# Designing a minibinder for DNA polymerase IV

The target is the UmuC domain of DNA polymerase IV from Clostridium acetobutylicum.

Target sequence: IFHVDVNSAFLSWTAVEKLKNGEDIDIRKVPSVIGGDEKSRHGVVLAKSTPAKKYGIVTGESLYHARKKCPNILVFPPRFDTYRKASESMMNLLKRFTPHIEKYSIDECFMDVTNDLRGMESVEFASIIKERIKNELGFTVNVGISTNRLLAKMASELNKPDKINTLYKHEIKDKMWPLPVGELFMVG

Starting binder: NSGRRRRIARAARRLVRLLIKYRGLKFSELSEETREEIYSLIEELADPDGIDAFRDAKEEANQ

A model of the two together, with the target as the first chain:
């Protein structure tokens, strides 16, 4: 089982659209966030860039608090039609590798590739998929690999971004036991 | 099958309860018995409906 999870999806998809429209700046490379509901003063961070993460900005916090942490942060509105199109493009690309795809959310899916490896190692197959998404669609994903959907999803969170992580039964002691219990609670 | 789904839902709720109870600790800081229970529950949730049951249990716990 692979779990494919788009890295900072709303922000990455907005960045790709802006670059396709001829903008010079990749917002993924500056302190930026996608801010929901800016009109109501109750706006929250929906997604953040890696530079914004360095200021301690977290998904779900108010835009007010985010601006206090980083006064010069760029805020962009959500563009859900863009997100639907990007998600559909990714799903169509993934279908070229296997028919066994289960959409979990707009930015996450599971793939059962058991019968599609053709003798290839699972990490190698995941690497081909991850690089194909990056080269054709312009954004990065994490791929988590295990025999179990829940463990595959946890694996995709281990090291980010643009990573392939495995979490098999024989790896649980070395990879999962050192983690906070709260990490598994955040899965899903 | 409603019996299977009820069993999976119970496993998901139990797992979420344990994760909330111990969220301030690392897995390595739990007893071997507790880690084995958590892993056993994760394996019960390997069912195709397990990931959704886990999501539902988390949403219920956050209300």
């Amino acid at each position: 089982i692979f779990h494919v999870d788009v890295n900072s999806a709303f922000l990455s998809w907005t960045a790709v659209e802006k670059l396709k429209n001829g903008e010079d700046i990749d917002i993924r490379k500056v302190p930026s966030v996608i801010g929901g509901d800016e009109k109501s003063r109750h706006g929250v961070v929906l997604a953040k860039s890696t530079p914004a993460k360095k200021y301690g900005i977290v998904t779900g916090e108010s835009l007010y608090h985010a601006r206090k942490k980083c006064p010069n942060i760029l805020v962009f509105p959500p563009r859900f039609d863009t997100y639907r199109k990007a998600s559909e493009s990714m799903m169509n690309l993934l279908k070229r590798f296997t028919p066994h795809i289960e959409k979990y959310s707009i930015d996450e899916c599971f793939m059962d590739v058991t019968n599609d490896l053709r003798g290839m190692e699972s990490v190698e197959f995941a690497s081909i998929i991850k690089e194909r998404i990056k080269n054709e669609l312009g954004f990065t994903v994490n791929v988590g690999i295990s025999t179990n959907r829940l463990l595959a999803k946890m694996a995709s969170e281990l090291n980010k971004p643009d990573k392939i992580n495995t979490l098999y039964k024989h790896e649980i002691k070395d990879k999962m036991w050192p983690l906070p219990v709260g990490e598994l609670f955040m899965v899903g | 099958n409603s019996g299977r789904r009820r069993r999976i839902a119970r496993a998901a709720r139990r797992l979420v309860r344990l994760l909330i109870k111990y969220r301030g600790l690392k897995f390595s800081e739990l007893s071997e018995e507790t880690r084995e229970e958590i892993y056993s529950l994760i394996e019960e949730l390997a069912d195709p409906d397990g990931i959704d049951a886990f999501r539902d249990a988390k949403e219920e716990a956050n209300q």

All structures and binding outcomes here are computed predictions, not measurements.

## Round 1: Y22L+F27Y

Problem. Binder Y22, in helix 1, touches target V181, while binder loop residue F27 rests on target M176, W177, P180, V181 and L184. Would Y22L+F27Y be a gain or a loss for binding?

Solution. A predicted loss, so the starting design remains the incumbent. L22 keeps its contact. Y27 hydrogen-bonds to target V181 but gives up L184 and a backbone bond to W177, suggesting that a hydroxyl unsettles this nonpolar site, though neither mutation is tested alone.

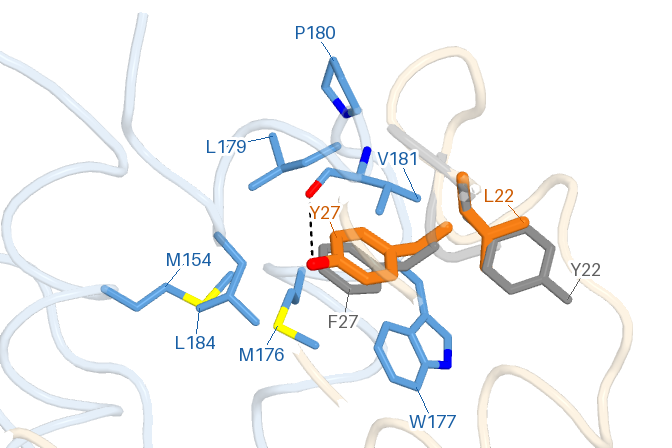
Y22L+F27Y near target W177, V181 and L184, with old side chains gray, new ones orange and target residues blue. Here and below, any dashes link polar atoms that lie close in one sampled model; the text counts only contacts that most of the models share.

## Round 2: F27L+I51W

Problem. F27 lies against target W177, and I51, in helix 3, against target Y104, F110 and L150. Does F27L+I51W make the binder less sticky?

Solution. Yes, less sticky in the model. L27 loses target P180, while W51 adds R149 and K153. The lost ring at 27 or the added bulk at 51 could be responsible.

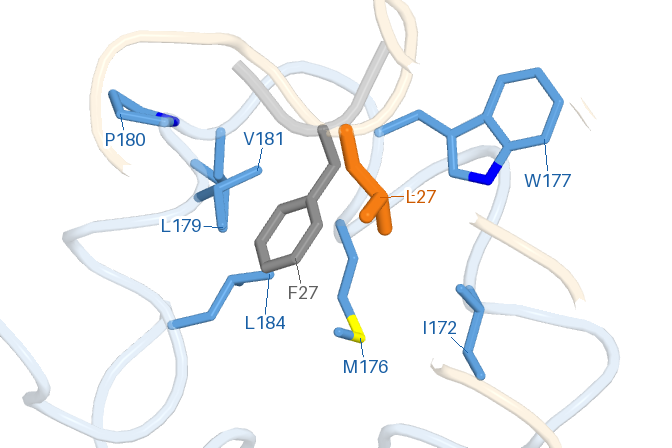
F27L beside target M176, W177 and P180.

## Round 3: L19Y

Problem. L19, in helix 1, meets target V181, L184 and F185. Does L19Y cost us anything?

Solution. Yes, predicted binding drops. Y19 trades target L184 for G182, and binder F27 loses its backbone bond to target W177. The rigid ring may displace the nearby loop.

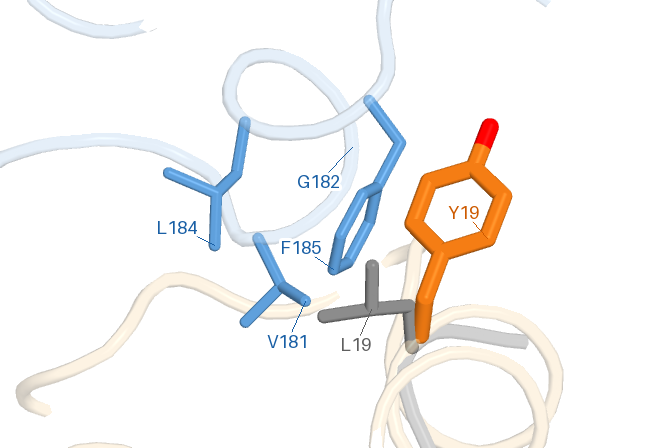
L19Y among target V181, G182, L184 and F185.

## Round 4: I51V

Problem. I51 sits against target Y104, F110 and L150. Would I51V, one carbon smaller, be a gain or a loss?

Solution. A predicted gain, and I51V joins the incumbent. Valine keeps those partners and adds target R149, which binder A46 and P48 now also reach. Binder D52 no longer lies near the like-charged target E102. A smaller side chain probably lets the helix settle better.

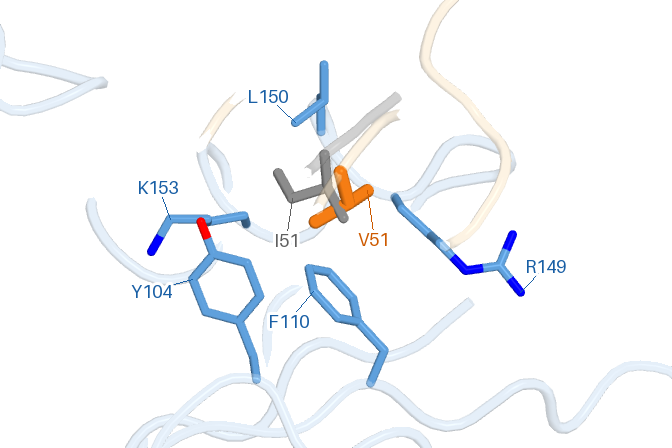
I51V against target Y104, F110, R149 and L150.

## Round 5: I42N+K58M

Problem. I42, in helix 2, contacts target L150 and L151, and K58, in helix 3, hydrogen-bonds to the backbone of target F185. Is the binder less sticky with I42N+K58M?

Solution. Yes, by prediction. N42 adds a hydrogen bond to target N148 but loses L151, and M58 only grazes F185 and V187. Either lost nonpolar packing or the missing lysine bond may matter.

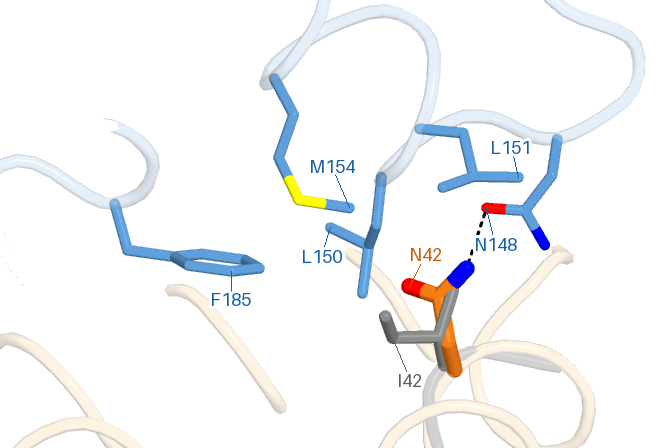
I42N near target N148, L150 and L151.

## Round 6: D47W

Problem. Binder loop residue D47 only brushes target R149. Does D47W carry a cost?

Solution. Yes, modelled binding weakens. Tryptophan makes just as little contact, so the contacts leave this loss unexplained.

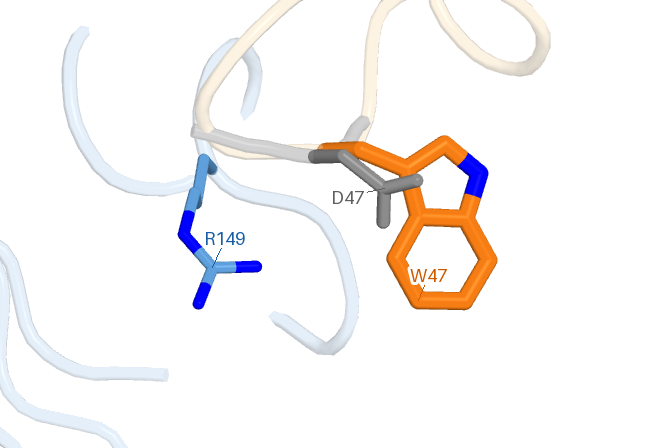
D47W beside target R149.

## Round 7: L25W+K26F

Problem. In the binder loop, L25 pairs backbones with target V181, and K26 lies along target P178 and L179. Is L25W+K26F a gain or a loss?

Solution. A large predicted loss. W25 keeps the pairing, but F26 shifts from target P178 to P180, and binder F27 loses its backbone bond to target W177. Adjacent bulky rings may distort the loop.

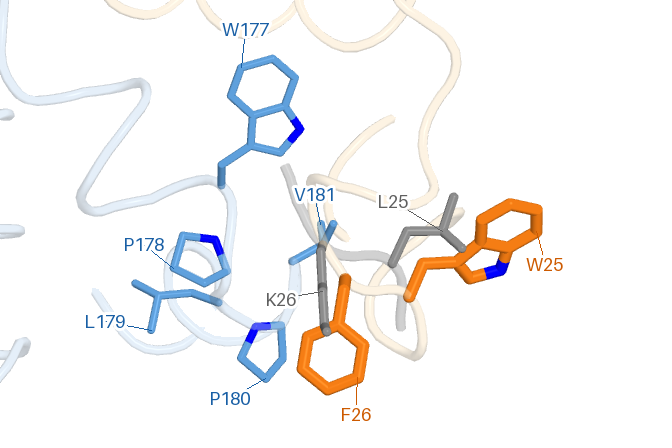
L25W+K26F along target W177 through V181.

## Round 8: L25M+F27L

Problem. L25 bonds to target V181 through its backbone, and F27 nestles against target M176, W177 and V181. Does L25M+F27L leave the binder less sticky?

Solution. Yes, far less in the prediction. Both positions keep their backbone bonds, and L27 even reaches target L184, but binder I42 loses its bond to target N148. F27L also appears in round 2's loss, hinting that the ring matters without isolating it.

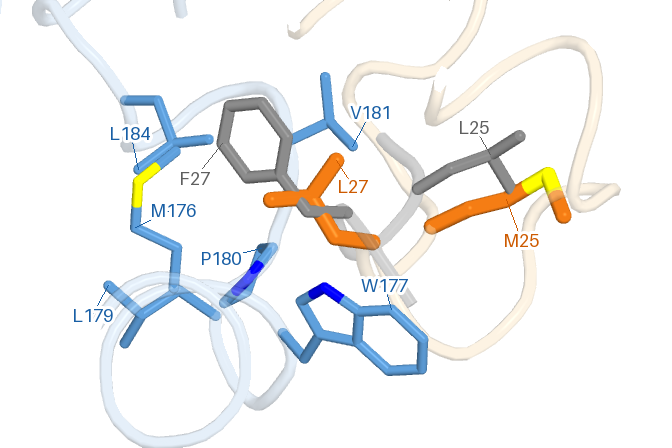
L25M+F27L near target M176, W177, V181 and L184.

## Round 9: R35I

Problem. R35, in helix 2, leans on target W177. Does R35I cost us binding?

Solution. Yes, a great deal, as computed. I35 still touches that tryptophan, but a short, branched side chain may be a poor substitute for arginine's long reach and flat, charged tip.

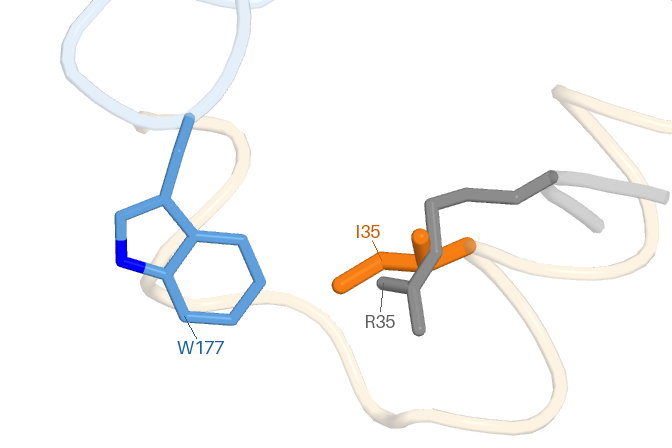
R35I beside target W177.

## Round 10: R35F

Problem. Start again from R35 on target W177. Would R35F be a gain or a loss?

Solution. Neither one, by prediction, and arginine stays. F35 contacts target W177 and I172. Arginine and phenylalanine both offer a flat face, which isoleucine lacks, so shape may count for more than charge.

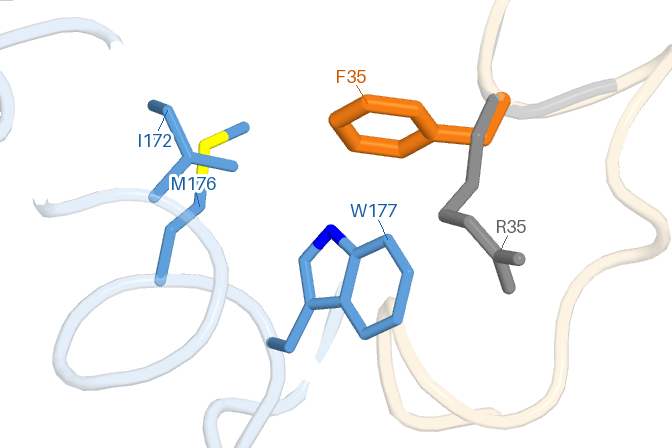
R35F near target I172, M176 and W177.

## Round 11: L19I

Problem. In the incumbent, L19 touches target V181, F185 and V187. Does L19I make the binder less sticky?

Solution. No, it is predicted to be stickier, and L19I is kept. Isoleucine has the same partners, so the contacts give no clear reason; branching nearer the backbone may simply fit better.

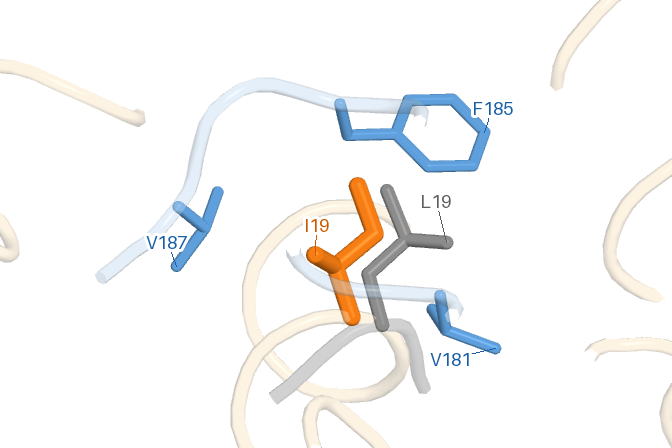
L19I against target V181, F185 and V187.

## Round 12: I19M

Problem. I19 now covers target V181, F185 and V187. Does I19M cost anything?

Solution. No cost; predicted binding holds, and isoleucine stays. M19 keeps target V181 and F185 but loses V187. This patch seems to accept several aliphatic shapes more readily than tyrosine.

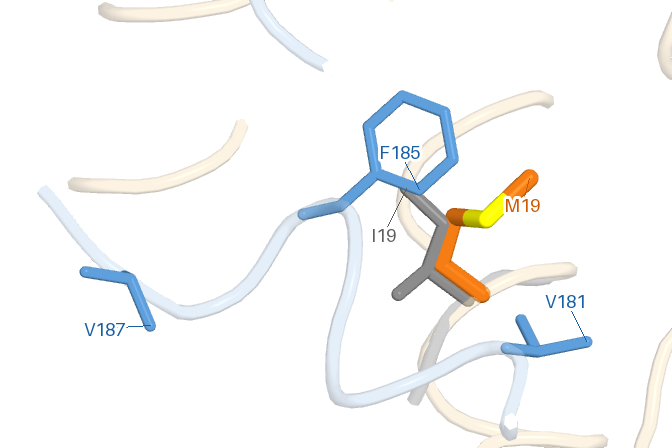
I19M beside target V181, F185 and V187.

## Round 13: R23L+L25F

Problem. Binder loop residues R23 and L25 pair backbones with target G182 and V181, respectively. Would R23L+L25F help or hurt?

Solution. It hurts predicted binding badly. F25 keeps its bond, but L23 loses the bond to target G182 and scarcely reaches it. Side chains can influence backbone bonds, probably here by changing the loop's shape.

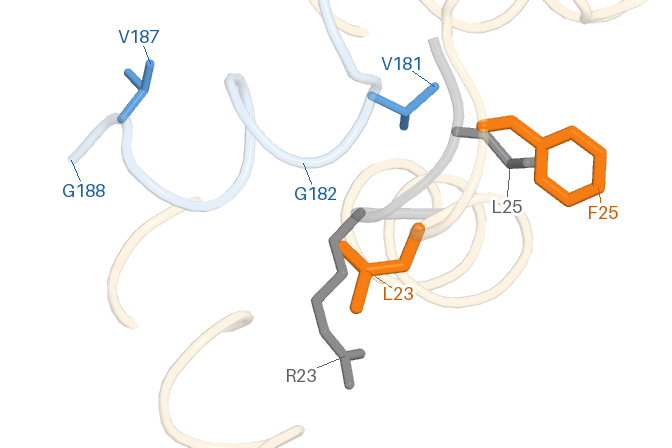
R23L+L25F near target V181 and G182.

## Round 14: L25V+S28G

Problem. L25 pairs with target V181, while S28, in the same loop, touches target W177 and hydrogen-bonds to it through both backbone and side chain. Is the binder less sticky with L25V+S28G?

Solution. No, slightly stickier in the model, and both mutations enter the incumbent. The backbone bonds survive without serine's side chain, and binder L15 and I38 now reach target F185. Smaller residues may ease the loop's fit, though neither earns the credit alone.

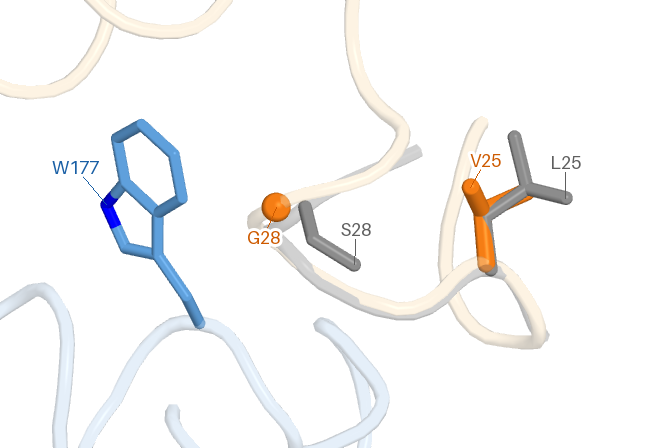
L25V+S28G with target W177.

## Round 15: V51S

Problem. V51 sits among target Y104, F110, R149 and L150. Does V51S cost us anything?

Solution. Yes, predicted binding falls sharply. Serine loses target F110 and only skims the others. It is probably too small and polar for this largely hydrophobic pocket.

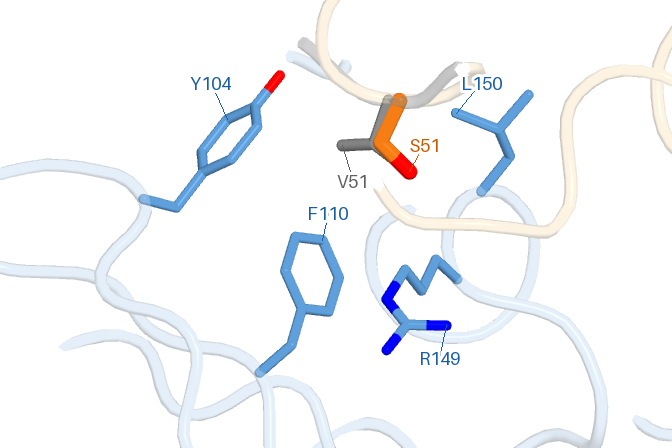
V51S among target Y104, F110, R149 and L150.

## Round 16: A46D

Problem. A46, in helix 2, hydrogen-bonds through its backbone to target R149. Would A46D be a gain or a loss?

Solution. Neither, as computed, so alanine stays. D46 adds a salt bridge and a hydrogen bond with target R149 and touches N148, while binder P48 loses contact with that arginine. The cost of stripping water from the charges may offset the new bonds.

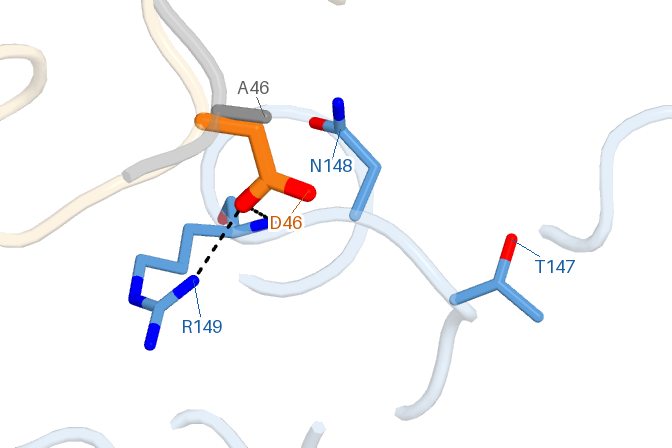
A46D beside target T147, N148 and R149.

## Round 17: L30R

Problem. Binder loop residue L30 rests on target V181. Does L30R make the binder less sticky?

Solution. Yes, it is expected to be less sticky. Arginine finds no stable partner on the target, and its charge probably suits the nonpolar valine poorly.

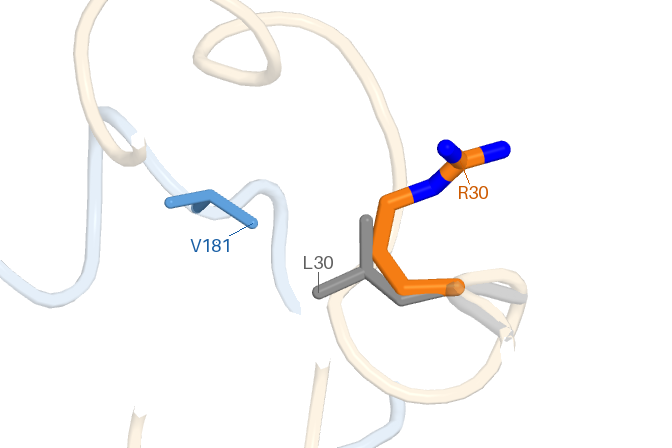
L30R near target V181.

## Round 18: A46W

Problem. A46 holds target R149 through its backbone alone. Is there a price for A46W?

Solution. No, modelled binding holds, and the incumbent stands. W46 keeps that bond and adds nothing. With alanine, aspartate and tryptophan faring alike, the backbone seems to do the work here.

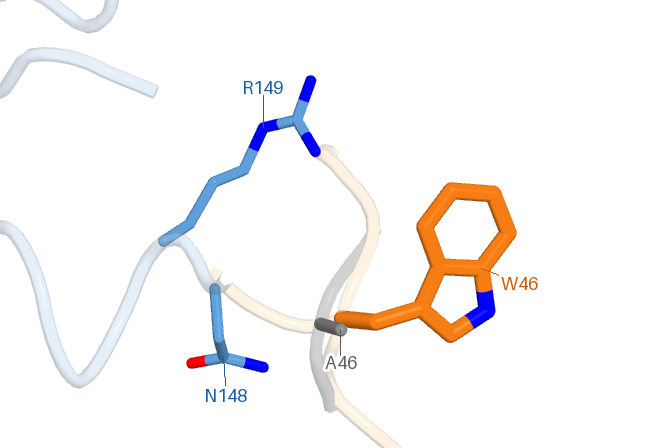
A46W beside target N148 and R149.

## What this target wants from a binder

The best design carries L19I+L25V+S28G+I51V. It is predicted to bind far better than the start, with a confidently modelled interface.

Final binder: NSGRRRRIARAARRLVRLIIKYRGVKFGELSEETREEIYSLIEELADPDGVDAFRDAKEEANQ

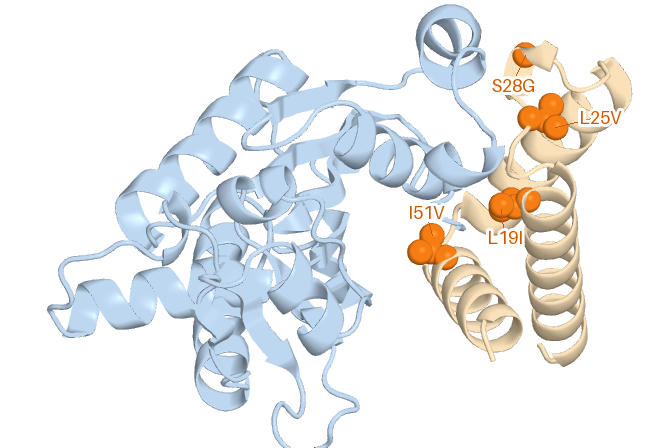
The final complex, with the target pale blue, the binder pale orange and the mutated side chains as orange spheres.

The predictions favor modest hydrophobic side chains at two binder positions: valine at 51, against target Y104, F110, R149 and L150, and isoleucine or methionine at 19, against target V181 and F185. They disfavor serine at 51 and tyrosine at 19.

They also favor a binder loop, from 23 to 28, that pairs backbones with target W177, L179, V181 and G182. Small residues at 25 and 28, with R23, K26 and F27 retained, fare best, although all that evidence comes from paired mutations, as does the case for keeping I42 and K58.

Elsewhere in the binder, the models prefer leucine to arginine at 30, arginine or phenylalanine to isoleucine at 35, and aspartate to tryptophan at 47, while position 46 is tolerant. No round that introduces an aromatic residue improves predicted binding, so fit appears to matter more than bulk.